# Engineering a nanobody against a Strongyloidea Emp24/gp25L/p24 family protein

The target is an Emp24/gp25L/p24 family protein from Strongyloidea, possibly a single domain of it: MHIHRTQGPDISPGEFFTIPIIVPEGKSLLWDFTTSGEIEFFIYRDKDERHLVYPRLRLVTAKLAEEGVLPNLPGGEYSLVFANRGTYFTTKLEYAITLV

The starting nanobody, numbered sequentially rather than by an antibody scheme, is: EVQLQESGGGLVQAGGSLRLSCAASGSISRIYYAGWYRQAPGKQREVVAVIADGGDTSYVDSVKGRFTISRDNAKNTVYLQMNSLKPEDTAVYYCNVDLNYYPTESEWGKGTLVTVSS

Predicted complex (target, then binder):
Amino acid sequence: MHIHRTQGPDISPGEFFTIPIIVPEGKSLLWDFTTSGEIEFFIYRDKDERHLVYPRLRLVTAKLAEEGVLPNLPGGEYSLVFANRGTYFTTKLEYAITLV
Amino acid sequence: EVQLQESGGGLVQAGGSLRLSCAASGSISRIYYAGWYRQAPGKQREVVAVIADGGDTSYVDSVKGRFTISRDNAKNTVYLQMNSLKPEDTAVYYCNVDLNYYPTESEWGKGTLVTVSS
Repeated sequence: MHIHRTQGPDISPGEFFTIPIIVPEGKSLLWDFTTSGEIEFFIYRDKDERHLVYPRLRLVTAKLAEEGVLPNLPGGEYSLVFANRGTYFTTKLEYAITLV
Repeated sequence: EVQLQESGGGLVQAGGSLRLSCAASGSISRIYYAGWYRQAPGKQREVVAVIADGGDTSYVDSVKGRFTISRDNAKNTVYLQMNSLKPEDTAVYYCNVDLNYYPTESEWGKGTLVTVSS
């Protein structure tokens, strides 16, 4: 396996981790991540937190590998958000984000 | 409750350099990411550079290799080093930070004017 993931921070209950990335017009955004537990994942563009470009995905199991793509995007700032909506356990995150 | 103060703008000749600072004050536990944005007269505000909690950076193509975003977590301060400045870089520069409390909590600074003359 030659996929290299970055180790994200520990995400405590009620907290979140945001990865901002500037995407040039027409590029596609690819992600691949693994969590140790519960996480809610979504993406918004240009600080418009009320209008998601990728709807909220709630993952409730540990070690889930999750991958996806948003193709041919308008240029702008995209924010990939990982929120721990749980009550008790810290979630660990590993991720890879690619522009093509 | 969190206040942002940009500084370091001014008038500079093309080819010159400026270093912008954005100091955050108030009740701050953690800045999850920060960015610099600019708005030229008659144009919409656009993103220039962003830095994630882990230190990863991203830049708009027009500034790559010339601008460097950085942060000093001990001082709750974000910087933009701007080298090889061009007249096209003239704009009001704003900083924005995102805090560790839900994604809807973003703070904007008041802006600092950068004017690059030819």

All structures and binding outcomes here are computer predictions, not measurements.

## CDR2 and the target's strands

The first mutant carries G54→N in the binder's CDR2, and its predicted effect is better target engagement than the starting design offers. Glycine makes no lasting contact, whereas asparagine rests against target F17 and hydrogen-bonds to target Y95. These additions appear to outweigh a lost hydrogen bond between the backbone of binder T104 and target E49. The mutant becomes the incumbent, the design on which further mutations are made.

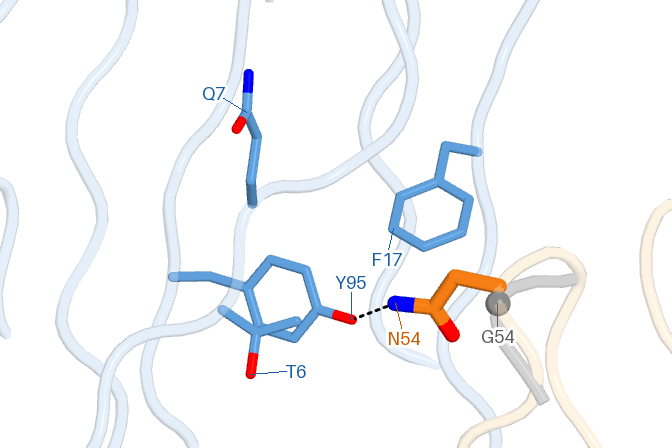
G54→N beside target F17 and Y95, with the old residue in gray, the new one in orange and target residues in blue. Only one of the repeated predictions is pictured each time, with dashes for its possible hydrogen bonds; the text goes by what most predictions agree on, which may be fewer bonds.

The double mutant D56→Q, Y102→S is expected to bind more strongly than the incumbent. Glutamine keeps the hydrogen bond that aspartate makes to target Y95, and its longer side chain also packs against that residue. In CDR3, Y102 lies against target F16 and F42, while serine only grazes F16. Both mutations are carried forward, although this comparison cannot divide the credit.

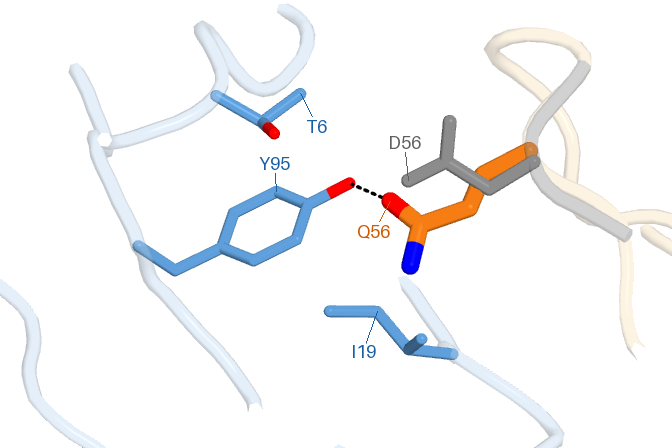
D56→Q with target T6, I19 and Y95.

Placed in the incumbent, A52→P seems highly unfavorable to predicted binding. Alanine brushes target F17, T18 and P20, and proline settles against P20. However, binder D53 leaves target F17, and binder Y37 and Q56 lose their hydrogen bonds to target K47 and Y95, respectively. Proline's constrained backbone may distort CDR2, and A52 stays.

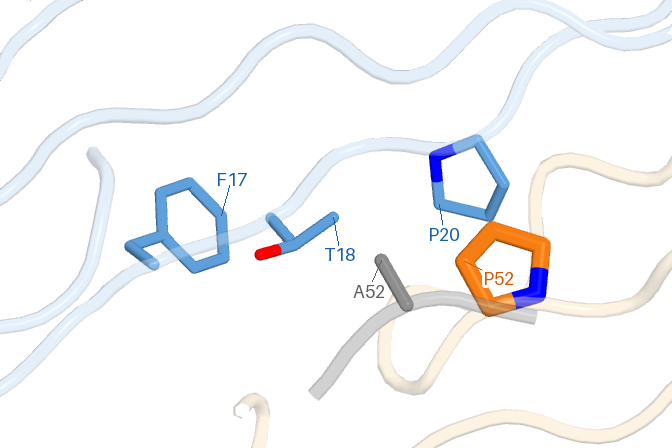
A52→P with target F17, T18 and P20.

With S58→V, computed binding comes out far weaker than for the incumbent. Serine touches target I21 and hydrogen-bonds to the backbone of target I22. Valine has no hydroxyl and adds a branch that may crowd this strand, but the mutant yields no reliable binding geometry in which to check that idea. S58 is retained.

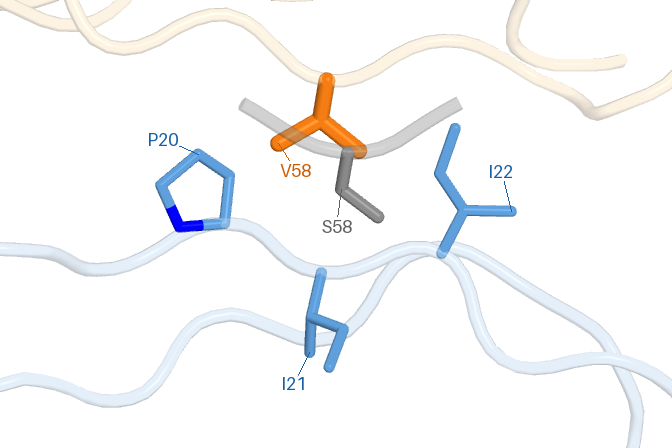
S58→V with target P20, I21 and I22.

## CDR1 near target K47 and E77

The predicted effect of Y33→R is improved engagement. In CDR1, tyrosine lies on target T18 and P20 and hydrogen-bonds to target K47 and E77. Arginine preserves the packing and forms a salt bridge with E77, although it also lies against the similarly charged K47. That lysine loses its hydrogen bond to binder Y37 and gains a salt bridge with binder D98, which may offset the repulsion. This mutant becomes the incumbent.

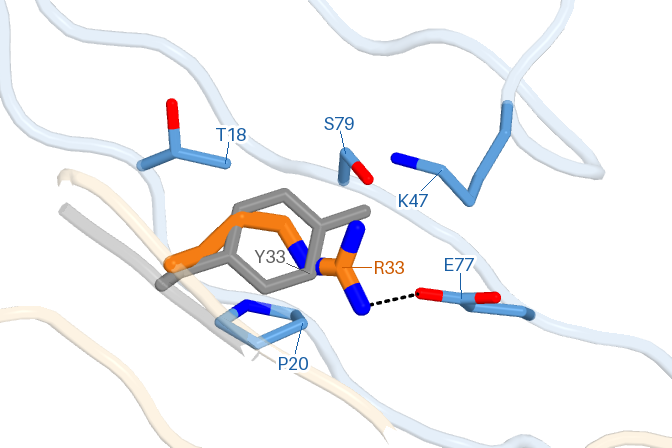
Y33→R among target T18, P20, K47 and E77.

## CDR3 near target E15 and F16

The Y101→P, P103→Q mutant is expected to bind on par with the incumbent. Y101 contacts target E15, and its replacement reaches both E15 and F16. P103 sits against target F16, F42 and V81, with a backbone hydrogen bond to target Y44, while glutamine exchanges these for contact with target E49. Binder R33 gains a hydrogen bond to target S79, but packing around target K47 diminishes. Gains and losses may cancel, and neither mutation is kept.

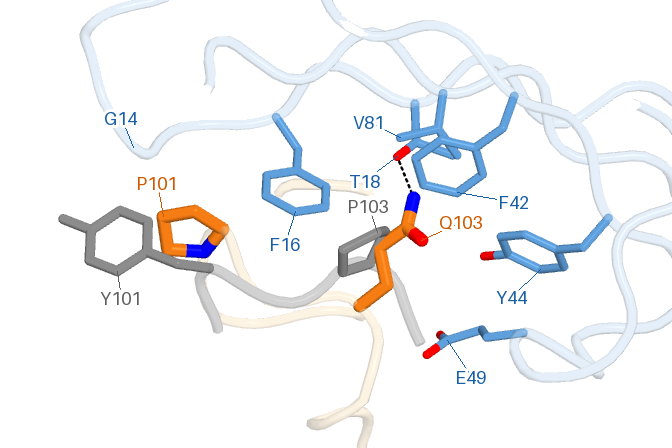
Y101→P and P103→Q with target F16, F42, Y44, E49 and V81.

In the model, Y101→K seems inconsequential for binding. Lysine maintains the contact with target E15 and adds a salt bridge to it, while binder Y37 and N96 stop packing against target K47. A salt bridge can be worth little when water competes for both charges, which may apply here. The incumbent stands.

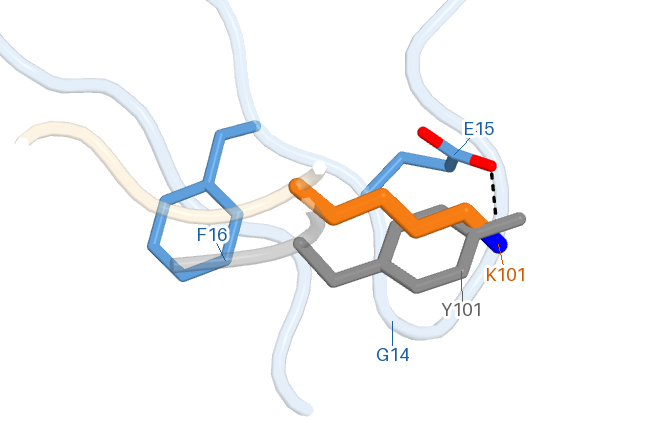
Y101→K with target G14, E15 and F16.

With S102→Y, predicted binding comes out about equal to the incumbent's. Serine skims target F16, and the restored tyrosine finds no stable partner. Binder P103 gains packing against target Y44, while target K47 loses some. Serine stays, but this reversion suggests that D56→Q supplies the earlier double mutant's gain, with the caveat that position 33 has since changed.

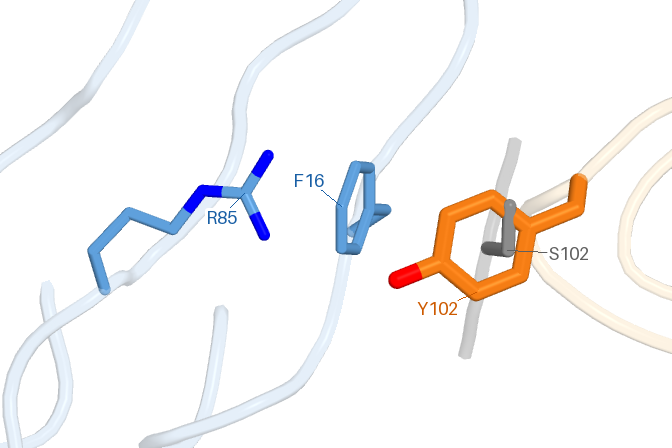
S102→Y with target F16 and R85.

Y101→M leaves modelled engagement comparable to the incumbent's and is not adopted. Methionine trades target E15 for the nonpolar F16, and binder P103 gains packing against target Y44, while binder Y37 and N96 lose theirs against target K47. Position 101 appears to tolerate very different side chains.

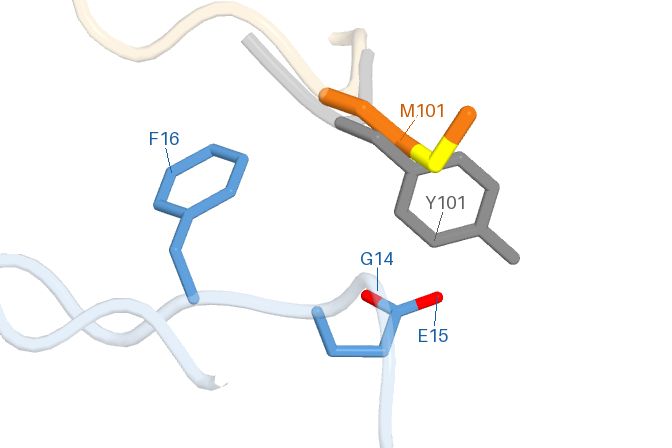
Y101→M with target G14, E15 and F16.

## Around target P20, I22 and Y95

The R33→L mutant is expected to bind more weakly than the incumbent and is set aside. Leucine holds on to target P20 but gives up target T18, K47 and the salt bridge to E77. Binder Y32 also loses target F16. A bulky nonpolar group may be poorly suited to these charged neighbors.

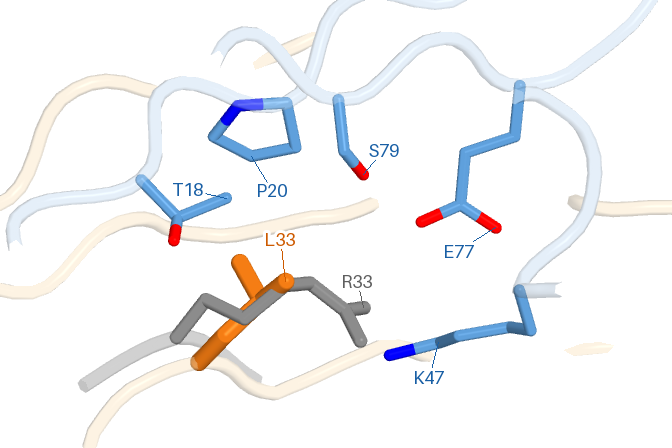
R33→L among target T18, P20, K47 and E77.

Together, N54→K and D98→Q seem highly unfavorable to predicted binding. In the incumbent, N54 engages target F17 and Y95, and D98 in CDR3 pairs with target K47. Lysine may be too long for the first site, and neutral glutamine cannot form the salt bridge. The mutant cannot be placed confidently on the target, and neither mutation can be blamed alone. Both are discarded.

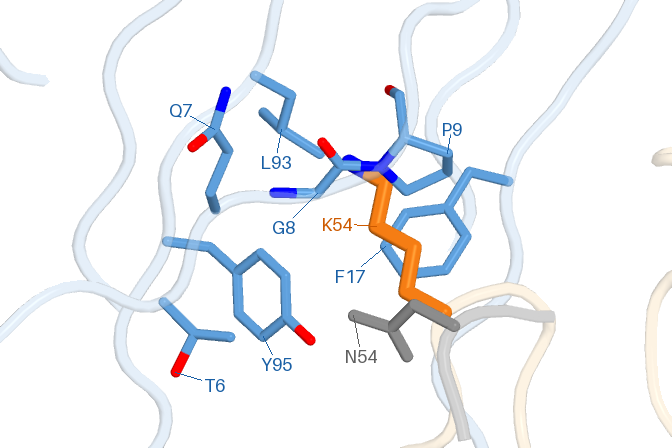
N54→K, with the mutant overlaid on the earlier design's pose, near target Q7, F17 and Y95.

With S58→T and Y59→N, computed binding comes out weaker than for the incumbent. Threonine contacts target I22 but, despite its hydroxyl, lacks serine's hydrogen bond to that backbone and its contact with target I21. Position 59 only grazes I22 either way. Contacts shift elsewhere too: binder R30 and Q44 gain hydrogen bonds, and binder R33 leaves target K47 for the vicinity of another positive residue, target R50. The binder may sit differently, and neither mutation is kept.

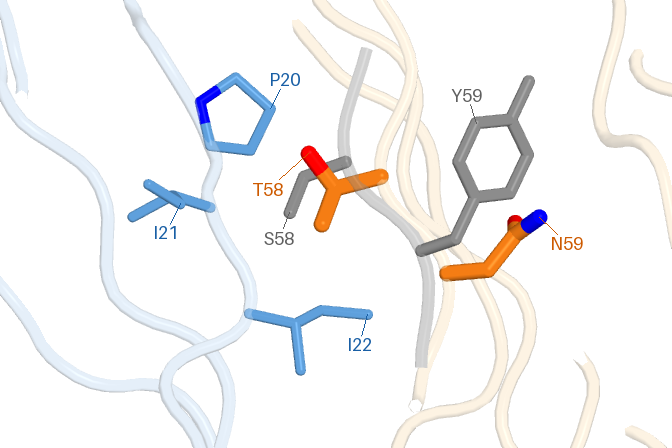
S58→T and Y59→N with target P20, I21 and I22.

The predicted effect of R33→E is reduced engagement, so arginine stays. Glutamate still rests on target T18 and P20, but it loses contact with target K47 and cannot form a salt bridge with E77. A negative charge near that acidic residue is plausibly unwelcome.

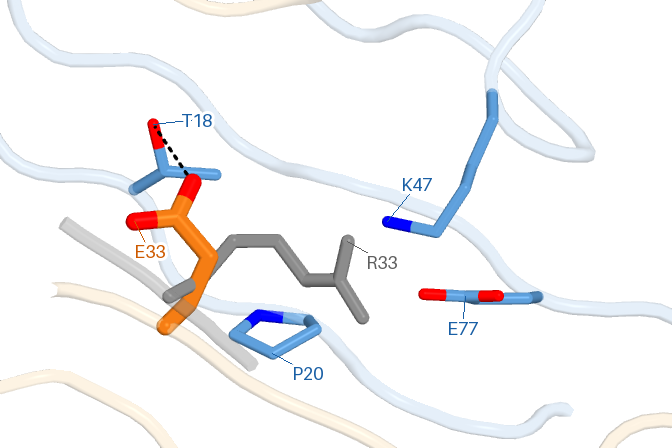
R33→E among target T18, P20, K47 and E77.

The S58→E mutant is expected to bind far more weakly than the incumbent and is dropped. Glutamate retains the contact with target I21 and the hydrogen bond to the I22 backbone, and even adds packing against I22. Binder P103 loses its backbone hydrogen bond to target Y44, but the contacts do not readily explain so large a decline.

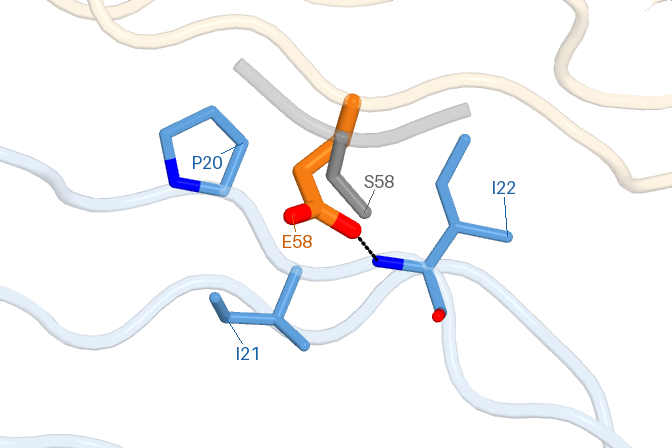
S58→E with target P20, I21 and I22.

It seems that R33→S makes little difference to predicted binding. Of arginine's partners, serine keeps only target P20, and binder Y37 stops packing against target K47. The salt bridge to target E77 therefore looks dispensable. A small polar residue may simply avoid the costs that tyrosine, leucine and glutamate incur here. The incumbent is unchanged.

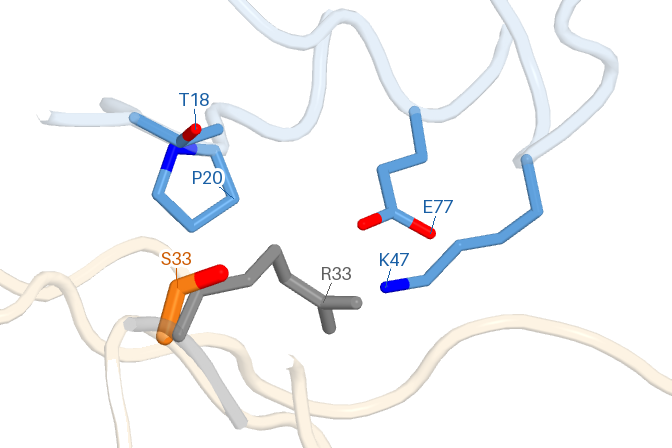
R33→S among target T18, P20, K47 and E77.

With V50→R in the binder's CDR2, computed binding comes out far weaker than for the incumbent. Valine nestles against target P20 and I22, whereas the mutant has no dependable bound arrangement. This nonpolar patch probably cannot accommodate a long, charged side chain, and V50 remains.

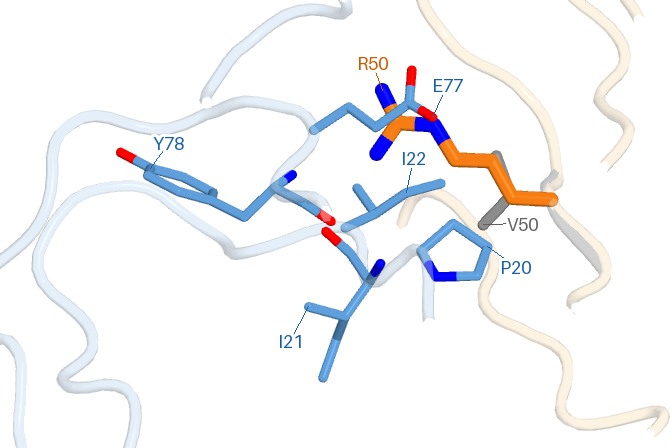
V50→R, with the mutant overlaid on the earlier design's pose, near target P20, I22 and E77.

## CDR3 near target Y44 and E49

T104→D gives modelled engagement comparable to the incumbent's. Threonine lies against target Y44 and E49, while aspartate holds no persistent contact, perhaps because E49 repels it. Binder P103 also loses its hydrogen bond to Y44, and binder N96 its packing against target K47. These contacts appear to contribute little, and the mutation is not adopted.

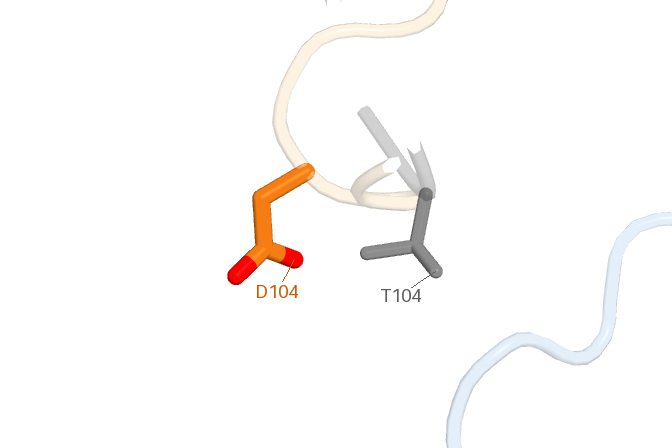
T104→D, with the old binder overlaid on the new pose and no target residue near enough to be drawn.

## The whole interface

The best design combines Y33→R, G54→N, D56→Q and Y102→S. Its interface is modelled with confidence, and it is predicted to bind far better than the starting nanobody.

Its sequence is: EVQLQESGGGLVQAGGSLRLSCAASGSISRIYRAGWYRQAPGKQREVVAVIADNGQTSYVDSVKGRFTISRDNAKNTVYLQMNSLKPEDTAVYYCNVDLNYSPTESEWGKGTLVTVSS

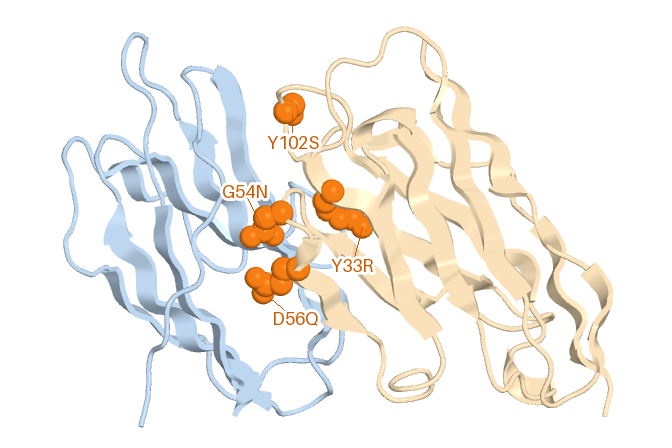
The final complex, with the target in pale blue, the binder in pale orange and side chains that differ from the start as orange spheres.

The predictions favor a binder whose CDR2 fits closely against the target's strands. That means a compact nonpolar V50 on target P20 and I22, a small A52, and S58 hydrogen-bonded to the I22 backbone, with the amides N54 and Q56 reaching target Y95. At binder position 33, they favor arginine paired with target E77, though serine does about as well. Binder D98 complements target K47, but its separate contribution is untested. CDR3 positions 101 to 104 accept every replacement tried.

The predictions disfavor arginine at binder position 50, proline at 52, and leucine or glutamate at 33, as well as N54→K combined with D98→Q. They also argue against enlarging S58, where valine and glutamate each carry a large predicted cost and threonine, tested only alongside Y59→N, also falls short.